Scientist: The starting design is a 123-residue nanobody against the protein with UniProt accession Q9W197.

The target sequence is RLRLQDIPALTQDHCRMRDPAEVERIINEFVIGGPERMQIVSDFDYTITKQRTEDGGAVPSSFGIFNACQSLPENFKAETDKLYHKYRPIEIDPHMPIAEKVQYMIEWWTKSGELTSGFPFDQSEIDQIASKYTHALRDRTHEFFADLQRLGIPTLVFSAGLGNSVVSVLRQANVLHPNVKVVSNFLQFRDGLLDGFQQPMIHTFNKNETVLNETSEYYDLVHTRDHIIVMGDSIGDADMASGVPASSHIMKIGFLFDHVEANMKKYMDTFDIVLVDDQTMDVPRTLLSLIEKQHKLNLE

The nanobody starts as EVQLVESGGGLVQPGGSLRLSCAASGFTISRSYLIGWVRRAPGKGEELVAYIYSDSGSTSYADSVKGRFTISADISKNTAYLQMNSLRVEDTAVYYCARGYPSHYYSWGFDYWGQGTLVTVSS

Predicted starting complex, target first:
Amino acid sequence: RLRLQDIPALTQDHCRMRDPAEVERIINEFVIGGPERMQIVSDFDYTITKQRTEDGGAVPSSFGIFNACQSLPENFKAETDKLYHKYRPIEIDPHMPIAEKVQYMIEWWTKSGELTSGFPFDQSEIDQIASKYTHALRDRTHEFFADLQRLGIPTLVFSAGLGNSVVSVLRQANVLHPNVKVVSNFLQFRDGLLDGFQQPMIHTFNKNETVLNETSEYYDLVHTRDHIIVMGDSIGDADMASGVPASSHIMKIGFLFDHVEANMKKYMDTFDIVLVDDQTMDVPRTLLSLIEKQHKLNLE
Amino acid sequence: EVQLVESGGGLVQPGGSLRLSCAASGFTISRSYLIGWVRRAPGKGEELVAYIYSDSGSTSYADSVKGRFTISADISKNTAYLQMNSLRVEDTAVYYCARGYPSHYYSWGFDYWGQGTLVTVSS
Repeated sequence: RLRLQDIPALTQDHCRMRDPAEVERIINEFVIGGPERMQIVSDFDYTITKQRTEDGGAVPSSFGIFNACQSLPENFKAETDKLYHKYRPIEIDPHMPIAEKVQYMIEWWTKSGELTSGFPFDQSEIDQIASKYTHALRDRTHEFFADLQRLGIPTLVFSAGLGNSVVSVLRQANVLHPNVKVVSNFLQFRDGLLDGFQQPMIHTFNKNETVLNETSEYYDLVHTRDHIIVMGDSIGDADMASGVPASSHIMKIGFLFDHVEANMKKYMDTFDIVLVDDQTMDVPRTLLSLIEKQHKLNLE
Repeated sequence: EVQLVESGGGLVQPGGSLRLSCAASGFTISRSYLIGWVRRAPGKGEELVAYIYSDSGSTSYADSVKGRFTISADISKNTAYLQMNSLRVEDTAVYYCARGYPSHYYSWGFDYWGQGTLVTVSS
């Protein structure tokens, strides 16, 4: 039986837990179950990518990569910025009921799809822009994904961003192994022209089992792998694995970067582990190592 | 109709070489697909030997074949290749070419498979 005090990565000052005993309990359940019961569900933007580079530069979102493409209409960025400024405050409003927010998110996505229609677009341009950011993934991401592949752990990258960018970055970074699945918003084409996004639309408030329950392969995965690590950088990410059986064990890891003091209580109430200004995969990697090594020792 | 057709299998002595080909039709091997080689030896399960994303050149290899096998692709011929050098008796297997599409959430791993080509390594 592992104790948190014997796991150096989890005793660091930037690693915060509301309930360390619960974290310890979940880790020991993961060890008992081993790699065969594990799955990963992770956001992409600012969860697998860094919030900032080592030199302090910005890391674009998956939509930011698309918006930097030069073949887009000259007014495209300005029009998408207008939509952002209209809808982003609604998305983050702490007082508006979620049911009302959902209607605005549908409106935002519909209008974004209309803007992203009716013109030719060379998808290779996404690859050209994305190639600049393969070094902007969290430190040791390559090792983390290699471990997941070696252990046969299904890994879902679940993103409300632009899947074309997500796939491009992950592929060019050599981490998009066959055990990794990307669920996101993808560009649709008709007769060589952009035609908005493929359905179903994924937004902040349906990025959960509601979207995933539409696939029988996901149901099969959930039934056989009930030990789940969820990784995200926003409060909404904590629900990506909601709706699993109550007997499931879920470890929720939150990356907190912006407005740390203002957001600390909310993140601590939401995530089991909150990593403050951590630009690495060291904690998730430590969990995988413990699951593999201690599970093997228990079988011996 | 999506099809993958393997060729280049055969009998070879230990230490020898073979080159397998995987001709794709019904889709373009490109940025959104990976092409993999999976082998099945008698009495053993499937082993993912190698895979490639053809337009970026990104590749991965099983530890059992690193340094001996090389996967490559020629987009203009819509064909992927597996160069197998320094062959060993334990490389004897049926080798399947397979396509993966990680962005479609009805597909975990590979969604289309070739018929397989037999590689026998014996003296």

Numbering runs sequentially along each chain, without an antibody scheme. How does the nanobody sit?

Colleague: It has no reliable placement on the target. All structures and outcomes here are computed predictions about the interface, not measurements.

Scientist: The first trial changes S to Q at position 107, in the binder's CDR3 loop, with no contacts yet to go on. Does that weaken or strengthen predicted binding?

Colleague: Neither; it stays equally poor. The longer polar side chain leaves the placement uncertain, so the starting sequence remains the working design.

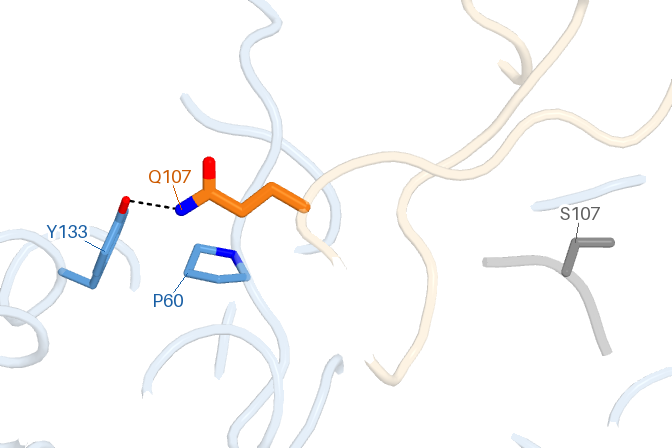
S to Q at position 107 near target P60 and Y133, with the old binder laid onto the new pose, the old side chain gray, the new orange and target residues blue. Here and below, any dashes link polar atoms that lie close in one sampled model; the text follows the consensus of the predictions, so the two can differ.

Scientist: Take R to S at position 31 in CDR1, with S to W at position 60 in CDR2. Is this variant predicted to bind more strongly?

Colleague: No, it appears comparable. No contacts can be trusted before or after, and both substitutions are dropped.

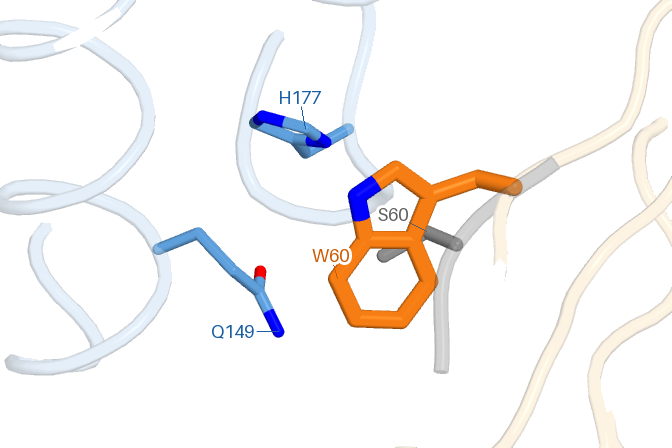
S to W at position 60, with target Q149 and H177.

Scientist: Predict the consequence of L to Y at position 34 in CDR1, with S to Y at position 60. Neither old residue has a defined partner.

Colleague: Probably no change in engagement. The nanobody still fails to settle, and neither tyrosine is kept.

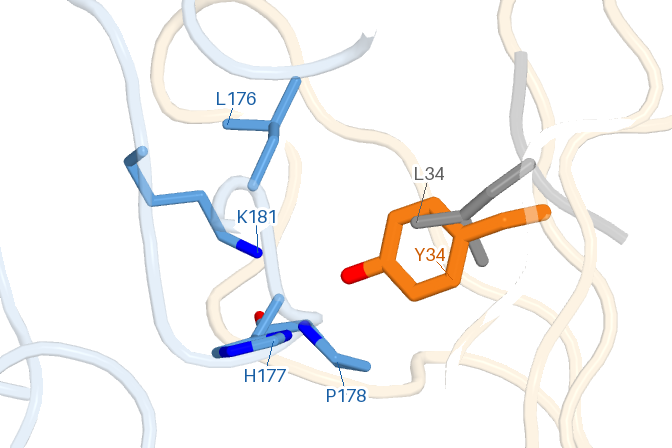
L to Y at position 34, with target L176, H177, P178 and K181.

Scientist: If this unplaced binder carried S to Y at position 60 and Y to S at position 101 in CDR3, would binding get stronger?

Colleague: Yes, it is predicted to get far stronger, and this becomes the working design. The nanobody now settles, though its Y60 only grazes target H177 and its S101 has no consistent partner. Removing a bulky ring may let CDR3 fit, since Y60 did not help alongside Y34, but neither substitution is tested alone.

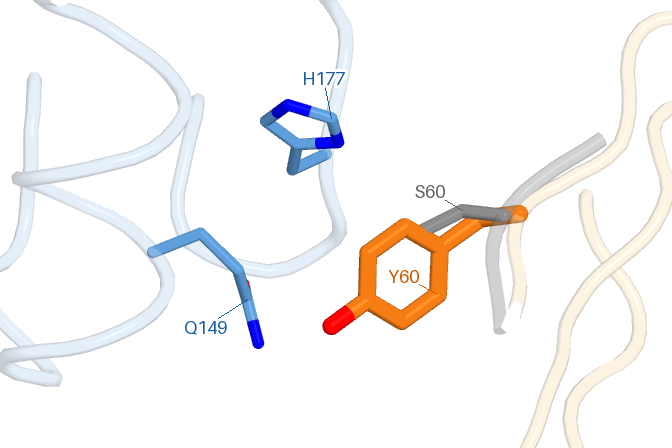
S to Y at position 60, with target Q149 and H177.

Scientist: In CDR3, binder F110 rests against target P178. Explain briefly how F to V at position 110 changes binding.

Colleague: It erodes predicted binding severely, and the placement becomes uncertain again. Aromatic rings stack well against proline, and valine is probably too short to supply that contact or support the loop. F110 stays.

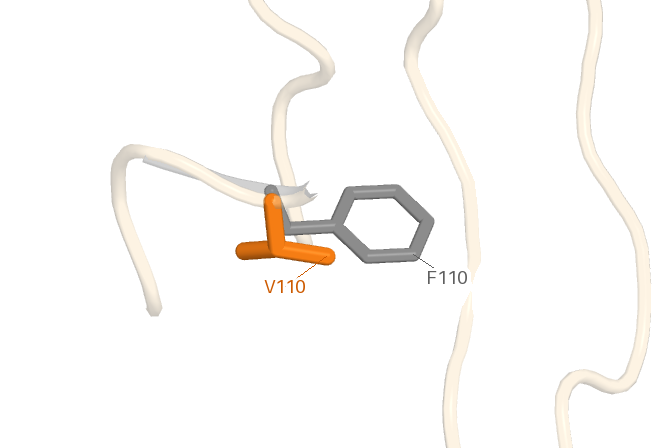
F to V at position 110, with the old binder laid onto the new pose.

Scientist: Binder S58 in CDR2 hydrogen-bonds to target N174, while Y106 in CDR3 brushes target K181 and E217. Characterise the effect of S to N at position 58 with Y to K at position 106.

Colleague: Favourable: modelled binding improves greatly, and both are carried forward. N58 keeps the bond to N174 and also lies against target R171, while K106 just reaches E217. The backbones of binder R31 and G109 gain hydrogen bonds to target R171 and K181, respectively. The amide's reach and a positive charge near glutamate may both help, but their shares cannot be separated.

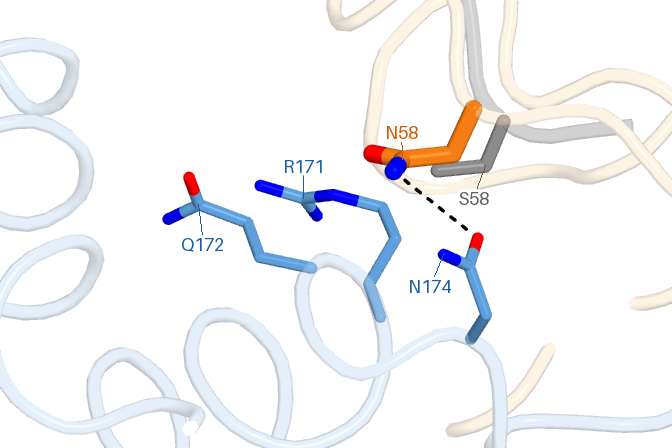
S to N at position 58, with target R171, Q172 and N174.

Scientist: The backbone of G109 in CDR3 bonds to target K181 and to the backbone of target P178. Does G to Y at position 109 weaken or strengthen binding?

Colleague: It weakens it slightly in the prediction, so G109 stays. The tyrosine contacts target G152, P178 and N179 and bonds to the G152 backbone, while binder Y105 gains contacts with target V182 and S216. Yet glycine's backbone bonds disappear, suggesting that they matter more than the added surface.

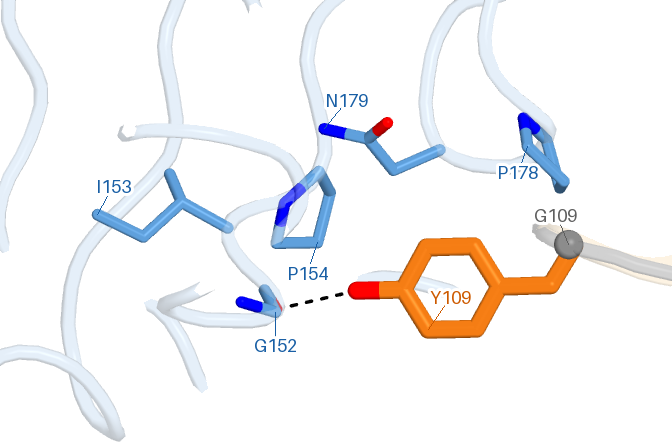
G to Y at position 109, with target G152, P178 and N179.

Scientist: Consider R to S at position 31, L to Y at position 34 and K to R at position 106. Binder R31 touches target Q123, forms a salt bridge with D127, and bonds through its backbone to R171, whose like charge is close. Binder L34 meets target P178, and K106 skims target E217. Is stronger binding predicted?

Colleague: No, it appears comparable, and none is kept. S31 retains only the backbone bond, Y34 adds a hydrogen bond to target K181, and R106 forms a salt bridge with E217. K181 also gains a bond to the backbone of binder H104 but loses those to binder S107 and G109. Gains and losses plausibly cancel.

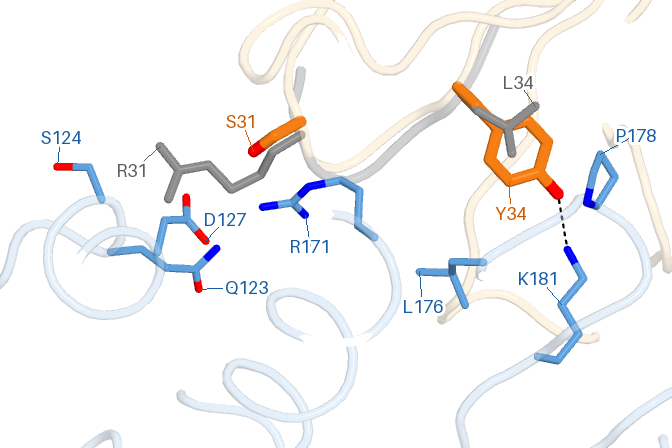
R to S at position 31 and L to Y at position 34, with target Q123, D127, R171, P178 and K181.

Scientist: Binder H104 in CDR3 has only glancing contact with target K181. What would you predict for H to N at position 104?

Colleague: Probably stronger engagement, and N104 joins the working design. It touches K181 just as lightly, so the contacts do not explain the gain.

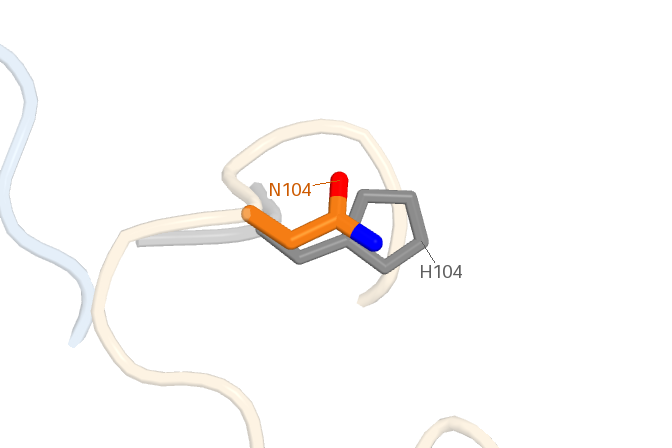
H to N at binder position 104.

Scientist: Binder I29 in CDR1 has no lasting target contact, and N104 grazes target K181. With I to F at position 29 and N to H at position 104, would binding get stronger?

Colleague: No, it is expected to weaken, so both are discarded. F29 finds no partner either. The H104 backbone bonds to K181 and CDR2 gains contact with target R171, but binder Y105 and W108 lose target L212 and L221, respectively. That lost hydrophobic contact may be the cost. Histidine's return is a plausible cause, though F29 could contribute.

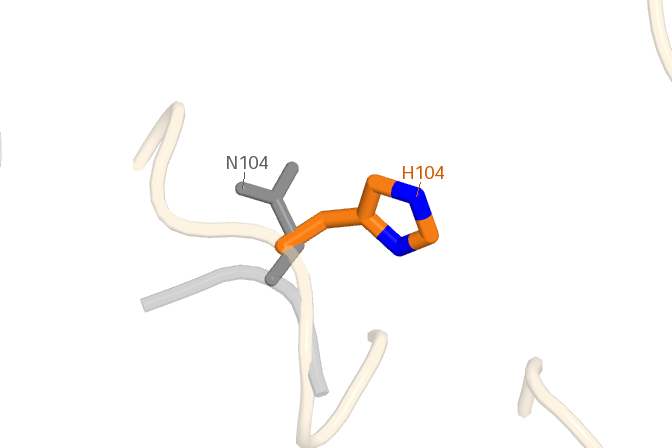
N to H at binder position 104.

Scientist: Binder Y60 lightly touches target H177, as N104 does target K181. How does Y to W at position 60, with N to H at position 104, change binding?

Colleague: It erodes computed binding sharply, and the working design stands. W60 sits more fully against H177, and H104 still only grazes K181. Despite some new contacts, binder N58 loses its bond to target N174, and binder Y105 and W108 lose target L212 and Y218. The larger ring may shift the nanobody, but its effect is not isolated from histidine's.

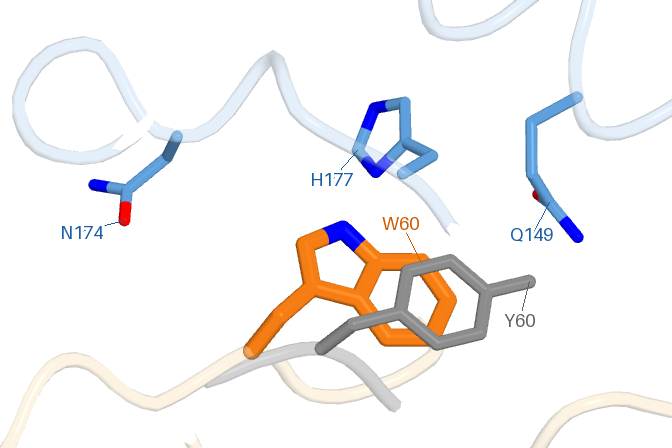
Y to W at position 60, with target Q149, N174 and H177.

Scientist: Binder N58 hydrogen-bonds to target N174. How would you characterise N to H at position 58?

Colleague: Unfavourable: predicted binding suffers, so N58 stays. Histidine touches target Q172 and N174, but its hydrogen bond goes to the Q172 backbone. Among other shifts, target Y218 exchanges binder W108 for Y105. Serine and asparagine both bond to N174, so a small polar side chain seems to fit better here.

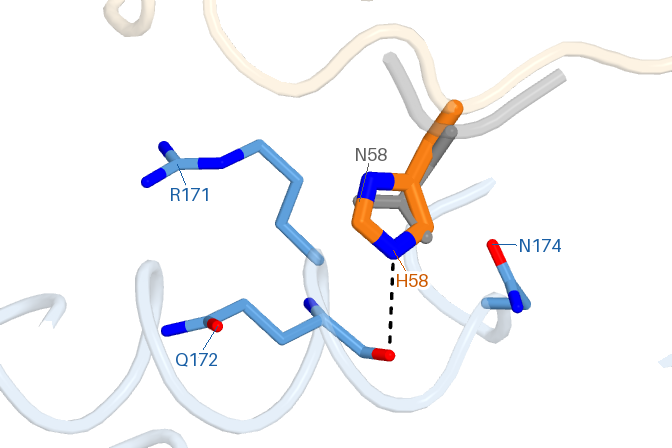
N to H at position 58, with target R171, Q172 and N174.

Scientist: Binder R31 now only brushes target Q123, L34 lies against target P178, and the S107 backbone bonds to target K181. Do R to S at position 31, L to Y at position 34 and S to N at position 107 together weaken or strengthen binding?

Colleague: Neither; predicted binding is about steady, and none is adopted. S31 contacts target R171, Y34 adds a bond to K181, and N107 keeps the backbone bond while adding one to target E217. These polar contacts may only repay the cost of displacing water.

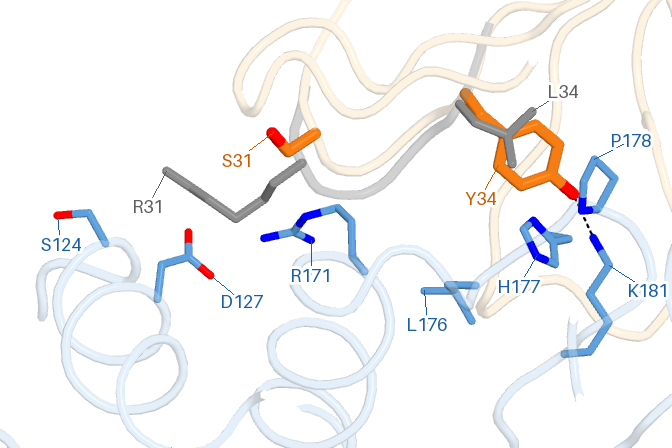
L to Y at position 34 and R to S at position 31, with target D127, R171, P178 and K181.

Scientist: In CDR3, S103 rests on target F186, and K106 skims target E217 and Y218. Is a variant with S to V at position 103 and K to R at position 106 predicted to bind more strongly?

Colleague: No, it appears comparable, and the working design is unchanged. V103 still meets F186, and R106 lies against E217. Gains at target R171, H177 and K181 may be offset as binder Y105 loses target L212 and W108 loses target Y218 and L221.

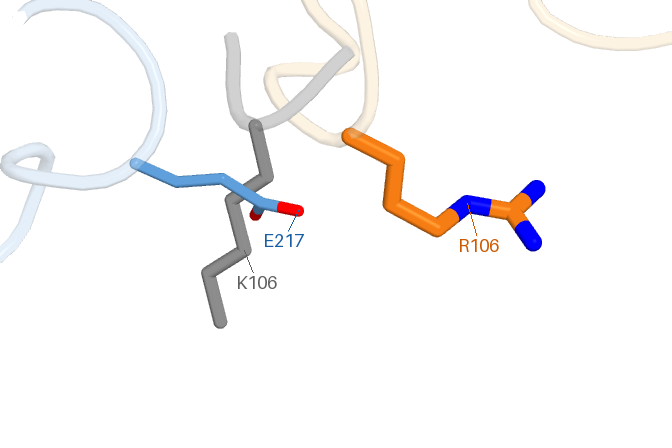
K to R at position 106 beside target E217, with the old binder laid onto the new pose.

Scientist: Which design comes out best overall?

Colleague: The one carrying S to N at position 58, S to Y at 60, Y to S at 101, H to N at 104 and Y to K at 106. It is predicted to bind far better than the start, with a confidently modelled interface.

Its sequence is EVQLVESGGGLVQPGGSLRLSCAASGFTISRSYLIGWVRRAPGKGEELVAYIYSDSGNTYYADSVKGRFTISADISKNTAYLQMNSLRVEDTAVYYCARGSPSNYKSWGFDYWGQGTLVTVSS

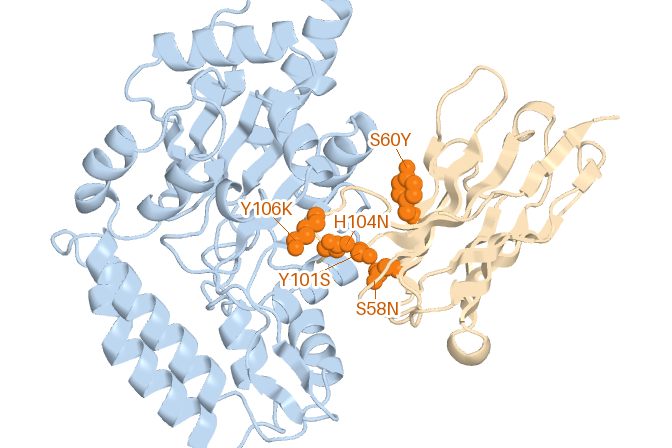
The final complex, with the target pale blue, the binder pale orange and side chains that differ from the start as orange spheres.

Scientist: What does this target want from a binder?

Colleague: The predictions favor hydrophobic and aromatic side chains around the target's L176 to P178 loop. Binder L34, framework L48, Y51 and F110 surround P178, while Y51 hydrogen-bonds to H177 and Y53 to the L176 backbone. Nearby, a small polar residue at binder position 58 reaches target N174.

They also favor a CDR3 whose backbone can meet the adjoining target strand. Binder S101, S107 and G109 bond to target K181, and binder P102 to target V182. Aromatics extend the interface, with binder Y105 on target V183 and L212, and binder W108 against a patch including target P154, Y218 and L221, though neither is substituted directly.

Finally, the predictions favor asparagine over histidine at binder positions 58 and 104. They argue against shrinking F110 and, more mildly, against adding bulk at G109, and they give no reward for new contacts that displace the existing backbone bonds or aromatic packing.